The target is a host attachment protein, and the binder is a nanobody. The site comprises a helix near the target's C-terminus, the strand and loop before it, and the charged tail after it. All structures and binding effects here are inferred by computation, not observed.

Target sequence: MKQIGIWLDKQETNGVVLNNGKESFFNIVSELDFYNPKGGARSKTKWGPQDVVQDSKYLEREKHQLKKYFEEIAEQVSDADELAIFGPAETPDKFLDALKTRHSRLADKVKKTETTDSMTQNQFKALVKKSFGADDR

Starting nanobody: QVQLQESGGGLVQAGGSLRLSCAASGSISSNYFMGWYRQAPGKQRELVAVILFSSKYYADSVKGRFTISRDNAKNTVYLQMDSLRPEDTAVYYCNADNPDNPAENYWGQGTQVTVSS

In silico complex, binder last:
């Protein structure tokens, strides 16, 4: 049985793989660049259609990059028998929603989504083992 | 050395509530998982809930009915158990687990929770 726990935010995903007593780790780094309105290339014109169009194009690019990032994660964990998803705020639920849309068989293997703070690799490994009942202590 | 002492167990009717407390003697740093496990007769001990900082995890069987919390000033962890069912009947054990040091894994003596139908 292959059990995978991931902690993800918009910057990166850290994964723990439990497979027949073997433990391994992986990391996926996002290529997302966030729009910075303070440093945007704004003209002297305070308001105008170009500002709206630029913001809309940035938002479309961010949405495309997020989808690409989520697809990379889905590919990495595609062979999981059980999947647990952790991360800040609504990120675990957003990723599960993406799986339900494009990877329904994998989505059916998600046992849990939980909002959690970032933690050390040892803490996250321990949490993943506890969540799957693989804690041998 | 850390010692853990559970309290708050007892007999309650189905649908009722109990609050378990686990007081720790000694120093437990904030990087420990603190939590609750339970064991019914003839069954393996199972995870109920754990807390690390403000992050909480629950077994599916209790999610939405049980709430774990921690009071660092009192060095105490709590389990609020609502909508209790007969299948929740077990001995409940408190646990403090340092994932960075395997020797720092402490268990309480347990408190009996019995839920009658």
């Amino acid at each position: 049985m292959k059990q995978i726990g991931i902690w993800l935010d918009k910057q990166e995903t850290n994964g723990v793989v439990l497979n027949n007593g073997k433990e391994s780790f992986f990391n996926i780094v996002s290529e997302l660049d966030f729009y910075n309105p303070k440093g945007g290339a704004r003209s002297k014109t305070k308001w105008g259609p170009q500002d709206v169009v630029q913001d809309s194009k940035y938002l479309e690019r961010e949405k495309h990059q997020l989808k690409k990032y989520f697809e990379e994660i889905a590919e990495q964990v595609s062979d999981a028998d059980e999947l647990a998803i952790f991360g800040p705020a609504e990120t675990p639920d957003k990723f599960l929603d993406a799986l339900k849309t494009r990877h329904s068989r994998l989505a059916d293997k998600v046992k849990k989504t939980e909002t959690t703070d970032s933690m050390t690799q040892n803490q996250f490994k321990a949490l993943v083992k506890k969540s799957f009942g693989a804690d041998d202590r | 050395q850390v010692q853990l002492q559970e309290s708050g167990g007892g007999l309650v009717q189905a649908g009722g509530s109990l609050r378990l407390s686990c007081a720790a003697s000694g120093s437990i740093s904030s990087n420990y998982f603190m939590g609750w496990y339970r064991q019914a007769p003839g069954k393996q001990r199972e995870l109920v809930a754990v807390i690390l900082f403000s992050s909480k995890y629950y077994a599916d069987s209790v999610k939405g009915r049980f709430t774990i919390s921690r009071d660092n000033a009192k060095n105490t962890v709590y389990l609020q158990m609502d909508s209790l069912r007969p299948e929740d009947t077990a001995v409940y054990y408190c646990n403090a687990d340092n994932p960075d040091n395997p020797a720092e894994n402490y268990w309480g003596q347990g408190t009996q929770v019995t839920v009658s139908s």

Residues are numbered sequentially along each chain, not by an antibody scheme. Every mutation is in the nanobody, and each variant is compared with its parent, the best design so far.

N31 in CDR1 only grazes the target's Q123. Is the variant with N to T at position 31 better, worse or tied?

Result: Worse, by prediction. T31 makes a backbone hydrogen bond to Q123, and the binder's D100 gains contact with target T120. However, CDR2 loses its packing on Q123 and its hydrogen bonds to target D117, which probably outweighs the gains.

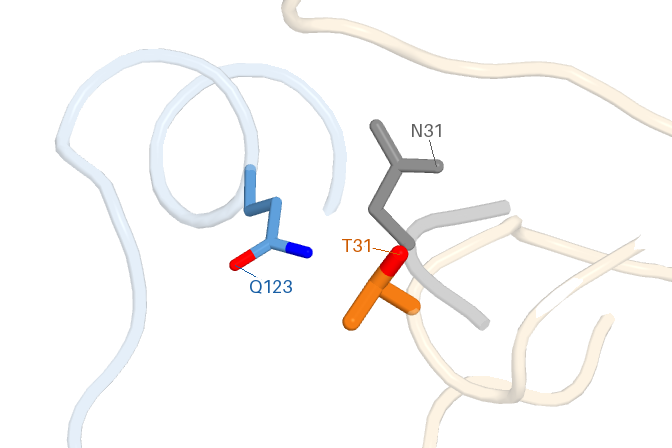
N to T at position 31 beside Q123, with the old side chain gray, the new one orange and target residues blue. Dashes in these pictures mark polar contacts in a single prediction; only those that persist from model to model count as bonds in the text.

D97 in CDR3 forms salt bridges with the target's K130 and R137, while lying near the like-charged D135. Would D to W at position 97 leave binding unaffected?

Result: No, predicted binding drops sharply. No reliable pose emerges. A bulky, neutral ring cannot replace the salt bridges, which likely anchor this loop.

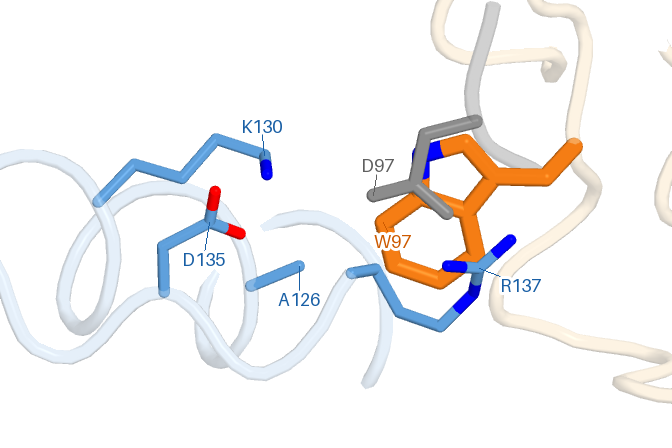
D to W at position 97, with target A126, K130, D135 and R137.

P102 in CDR3 brushes the target's R137. What consequence does P to E at position 102 have?

Result: Predicted binding becomes stronger, and this variant becomes the parent. E102 only skims target K129 and R137, so a general attraction to these positive charges is a plausible but tentative reason.

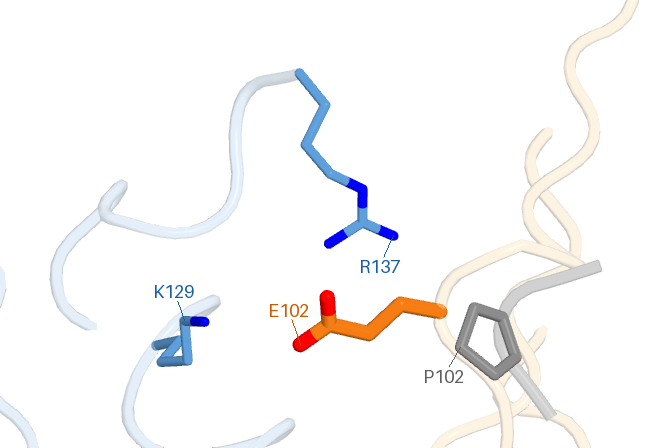
P to E at position 102, with target K129 and R137.

N105 in CDR3 rests against the target's R137. Does N to E at position 105 alter the binder's hold?

Result: Yes, the modelled hold is reduced. E105 still lies against R137 but forms no salt bridge. The binder's E102 pairs with target K129 while approaching the acidic E23. Repulsion may contribute, though the contacts do not settle the cause.

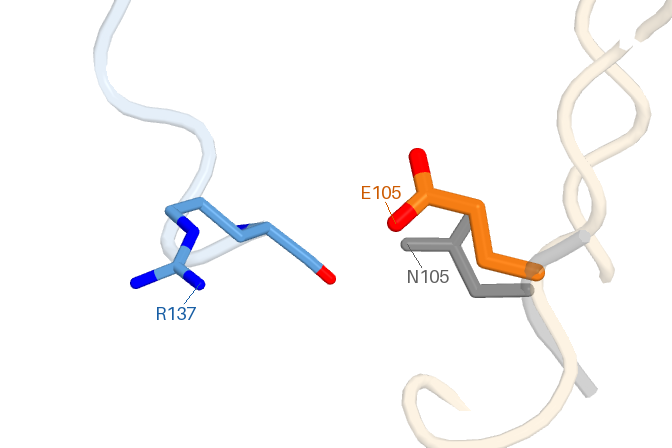
N to E at position 105, with target R137.

A103 in CDR3 has no lasting contact with the target. Should A to E at position 103 be a worry?

Result: No, it is predicted to leave binding about the same, and the parent stays. Neighboring E102 gains a backbone hydrogen bond to target R137, but E103 itself finds no steady partner, which may explain the tie.

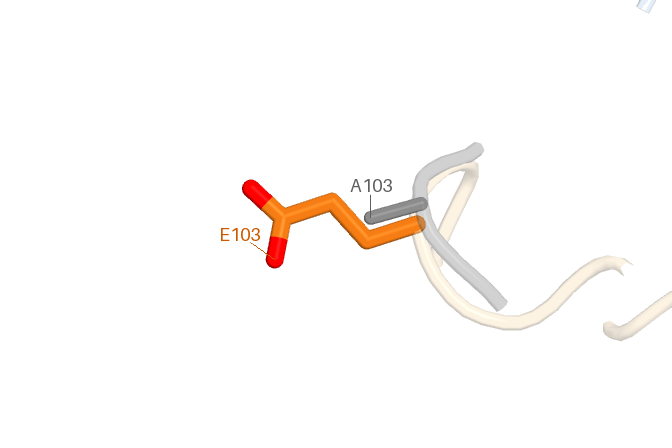
A to E at position 103, with no target residue near enough to draw.

L52 in CDR2 packs against Q123 on the target's helix. After L to N at position 52, does the nanobody bind more or less avidly?

Result: Far less avidly, according to the model, which cannot place the binder with confidence. A polar amide is probably a poor substitute for leucine's nonpolar surface.

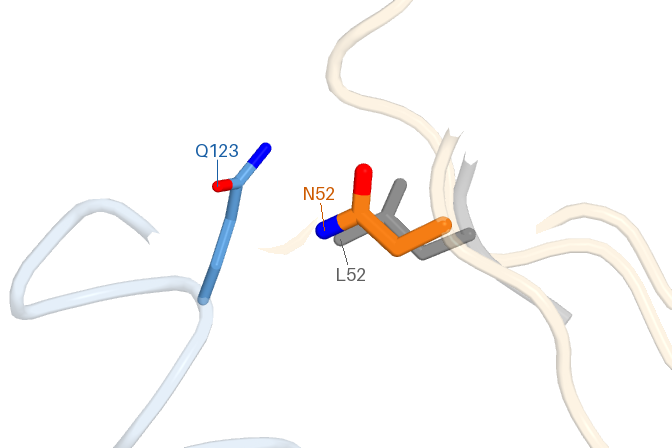
L to N at position 52, with target Q123.

F33 in CDR1 lies across the target's helix, touching Q123, A126, L127 and K130. Is F to Q at position 33 better, worse or a tie?

Result: Far worse in the prediction, with no dependable pose. Flexible, polar glutamine presumably cannot cover the helix as the flat ring does.

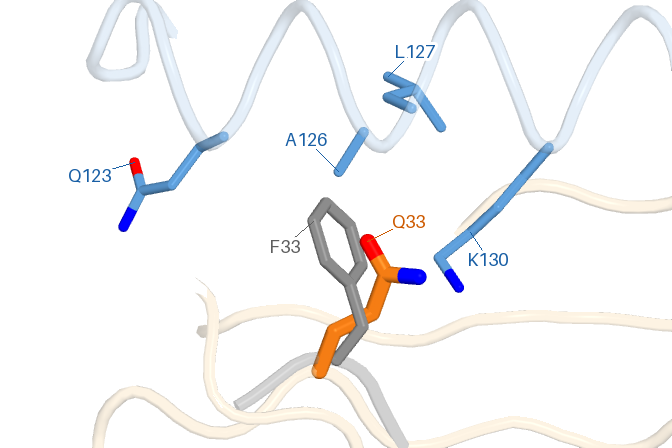
F to Q at position 33, laid onto the earlier design's pose, with target Q123, A126, L127 and K130.

K56 in CDR2 has only glancing contact with the target's E114. Would K to H at position 56 leave binding unaffected?

Result: No, binding is expected to drop. H56 grazes target E114 and T116. Losing a positive charge near an acid may matter, but such faint contacts explain little.

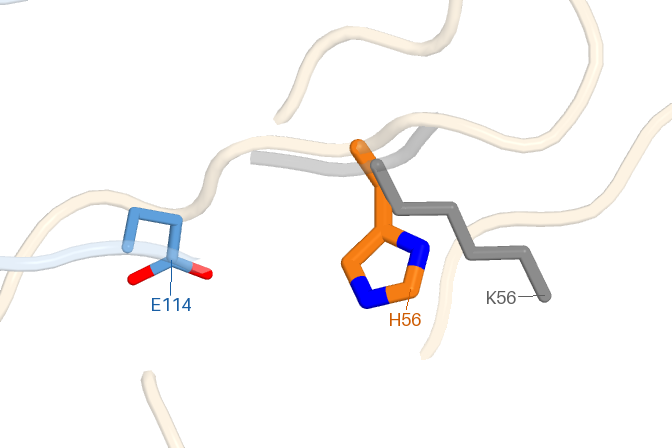
K to H at position 56, with target E114.

S55 in CDR2 hydrogen bonds to the backbone of the target's D117. What follows from S to N at position 55?

Result: Computed binding strengthens, giving a new parent. N55 keeps the hydrogen bond and also packs against target T116 and D117. The somewhat larger polar side chain may fit this loop more closely.

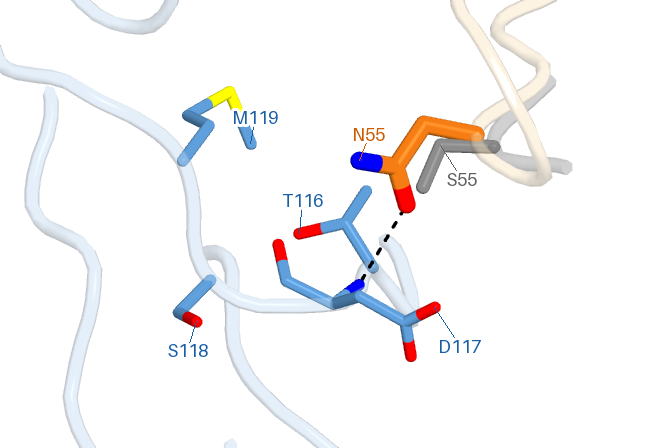
S to N at position 55, with target T116, D117, S118 and M119.

F33 still spans the target's Q123, A126, L127 and K130. Does F to N at position 33 alter the hold?

Result: Yes, the predicted hold is greatly reduced, and no trustworthy pose is found. Like glutamine, asparagine lacks the broad nonpolar face that this patch seems to need.

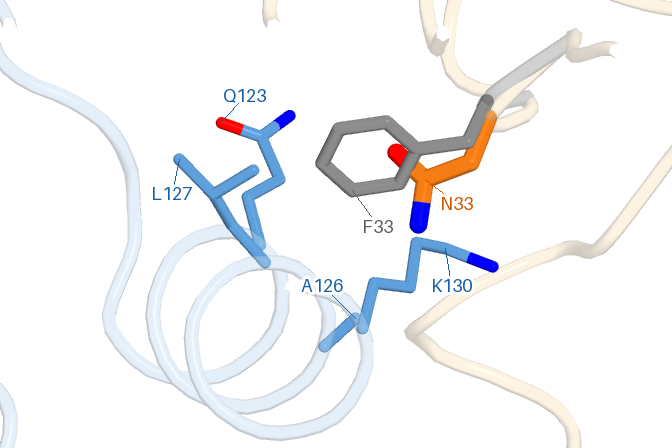
F to N at position 33, laid onto the earlier design's pose, with target Q123, A126, L127 and K130.

With F33 covering that same patch, should F to V at position 33 be a worry?

Result: Yes, binding is predicted to worsen greatly. V33 reaches only target K130. The binder's Y37 loses a hydrogen bond to D135 and its V50 loses K130, while new contacts from binder residues D97, P99 and W107 do not compensate. Being nonpolar is apparently insufficient without the ring's size.

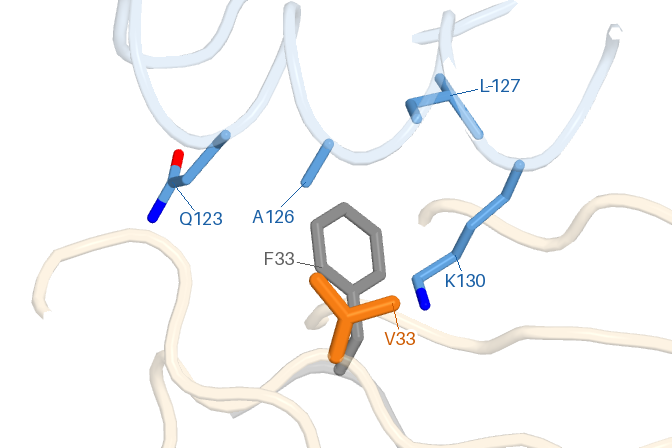
F to V at position 33, with target Q123, A126, L127 and K130.

Y57 in CDR2 sits against the target's F86, K112, L127 and S131. After Y to L at position 57, is binding more or less avid?

Result: More avid, the model suggests, and the mutation is carried forward. L57 gives up F86, keeps the other contacts and adds target K130. Leucine may nestle better against L127 and the hydrocarbon stems of the lysines.

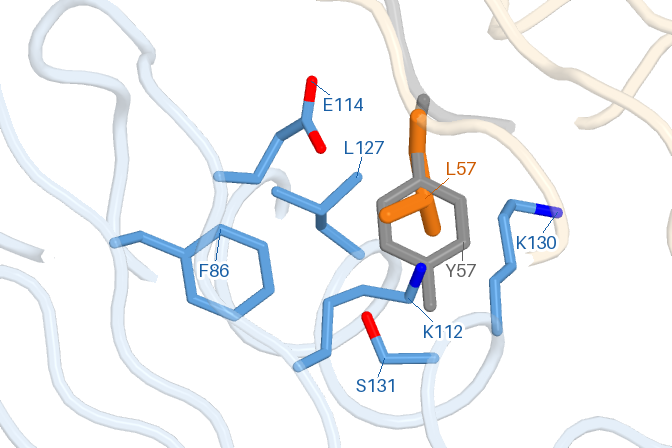
Y to L at position 57, with target F86, K112, E114, L127, K130 and S131.

L52 continues to rest on the target's Q123. Is L to Y at position 52 better, worse or a tie?

Result: Far worse, as computed. Y52 leaves Q123 for target M119 and L127. The binder's L57 loses K130, and its D97 approaches the like-charged D135. The large ring seems to unsettle the surrounding interface.

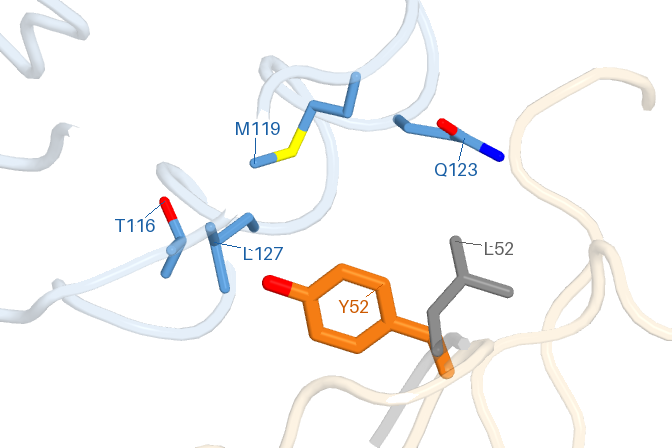
L to Y at position 52, with target T116, M119, Q123 and L127.

N55 packs on the target's T116 and D117 and bonds to the D117 backbone. Would N to S at position 55 leave binding unaffected?

Result: Yes, essentially unaffected in the prediction, so N55 stays. Serine keeps the hydrogen bond and the T116 contact. Asparagine's earlier advantage may therefore be small, or depend on the residue at position 57.

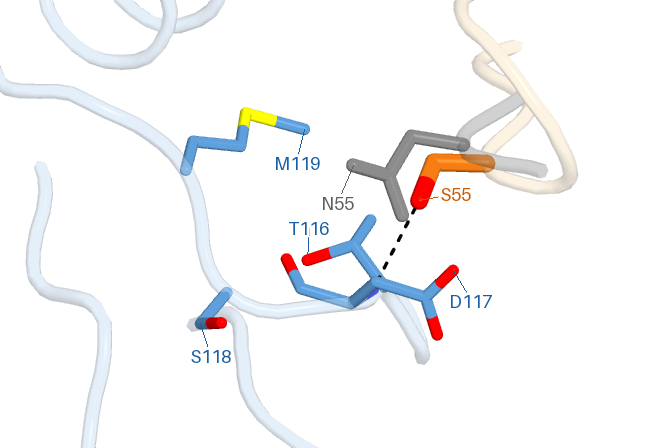
N to S at position 55, with target T116, D117, S118 and M119.

Starting again from N55 against the target's T116 and D117, what does N to K at position 55 do?

Result: Predicted binding becomes weaker. K55 bonds to the backbone of target S118 and packs on M119. Lysine seems too long to keep the D117 hydrogen bond that serine and asparagine share.

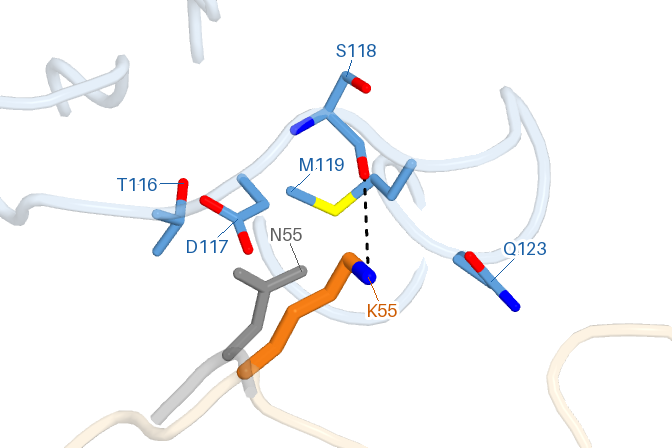
N to K at position 55, with target T116, D117, S118, M119 and Q123.

L52's partner remains the target's Q123. Does L to T at position 52 alter the hold?

Result: Yes, the modelled hold is much reduced. T52 makes no stable contact, and the binder's L57 trades target K130 for E114. Threonine is probably too short to reach the helix.

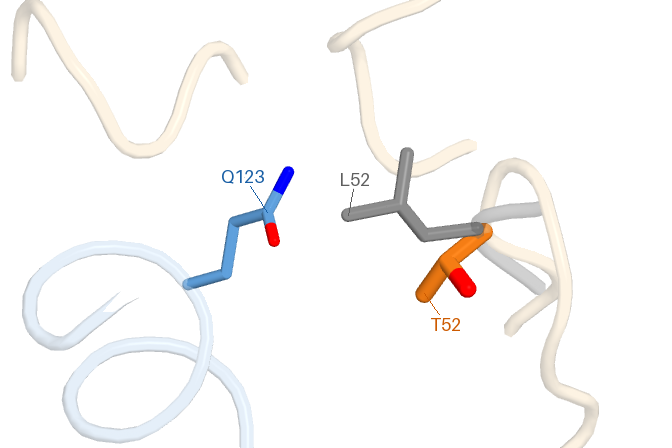
L to T at position 52, with target Q123.

Given that same packing of L52 on target Q123, should L to F at position 52 be a worry?

Result: Yes, binding is predicted to worsen, though less than with tyrosine. F52 keeps Q123 and adds target M119, but the binder's D97 again nears D135. Retaining Q123 may soften the cost of the extra bulk.

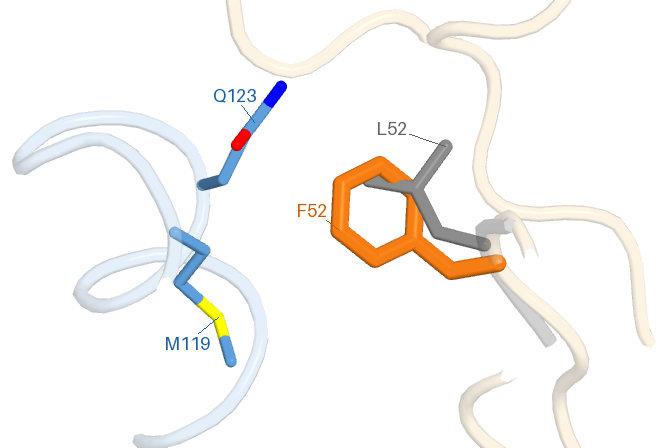
L to F at position 52, with target M119 and Q123.

The best design combines P to E at position 102, S to N at position 55 and Y to L at position 57. It is predicted to bind far better than the starting nanobody, with a confidently modelled interface.

Final nanobody: QVQLQESGGGLVQAGGSLRLSCAASGSISSNYFMGWYRQAPGKQRELVAVILFSNKLYADSVKGRFTISRDNAKNTVYLQMDSLRPEDTAVYYCNADNPDNEAENYWGQGTQVTVSS

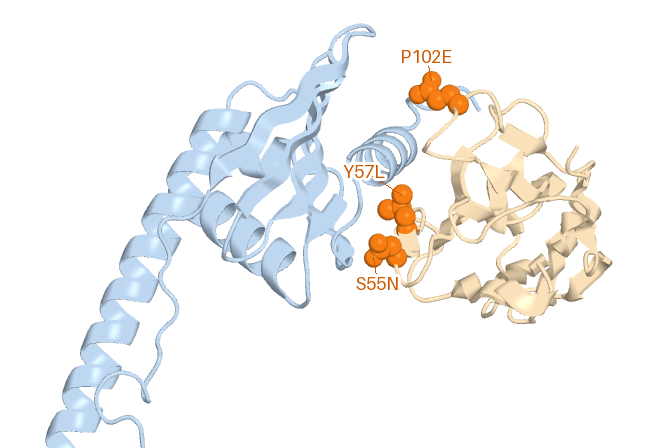
The whole final complex, with the target pale blue, the binder pale orange and the side chains that differ from the start as orange spheres.

Against this target, the predictions favor well-fitted nonpolar side chains on the helix. Binder position 33 needs a broad ring such as phenylalanine over Q123, A126, L127 and K130. Position 52 prefers leucine against Q123, and position 57 prefers leucine to tyrosine beside L127 and K130.

Around that core, the models favor a short polar residue at 55 to bond with the target's D117 backbone, aspartate at 97 to bridge K130 and R137, and glutamate at 102, which in the final design pairs with K129 despite lying near E23. They also favor keeping the binder's N31, K56 and N105. The changes to avoid are smaller or polar residues at 33, shorter or aromatic ones at 52, lysine at 55 and tryptophan at 97. Extra negative charge in CDR3 is no general recipe, since it brings no predicted gain at 103 and a loss at 105.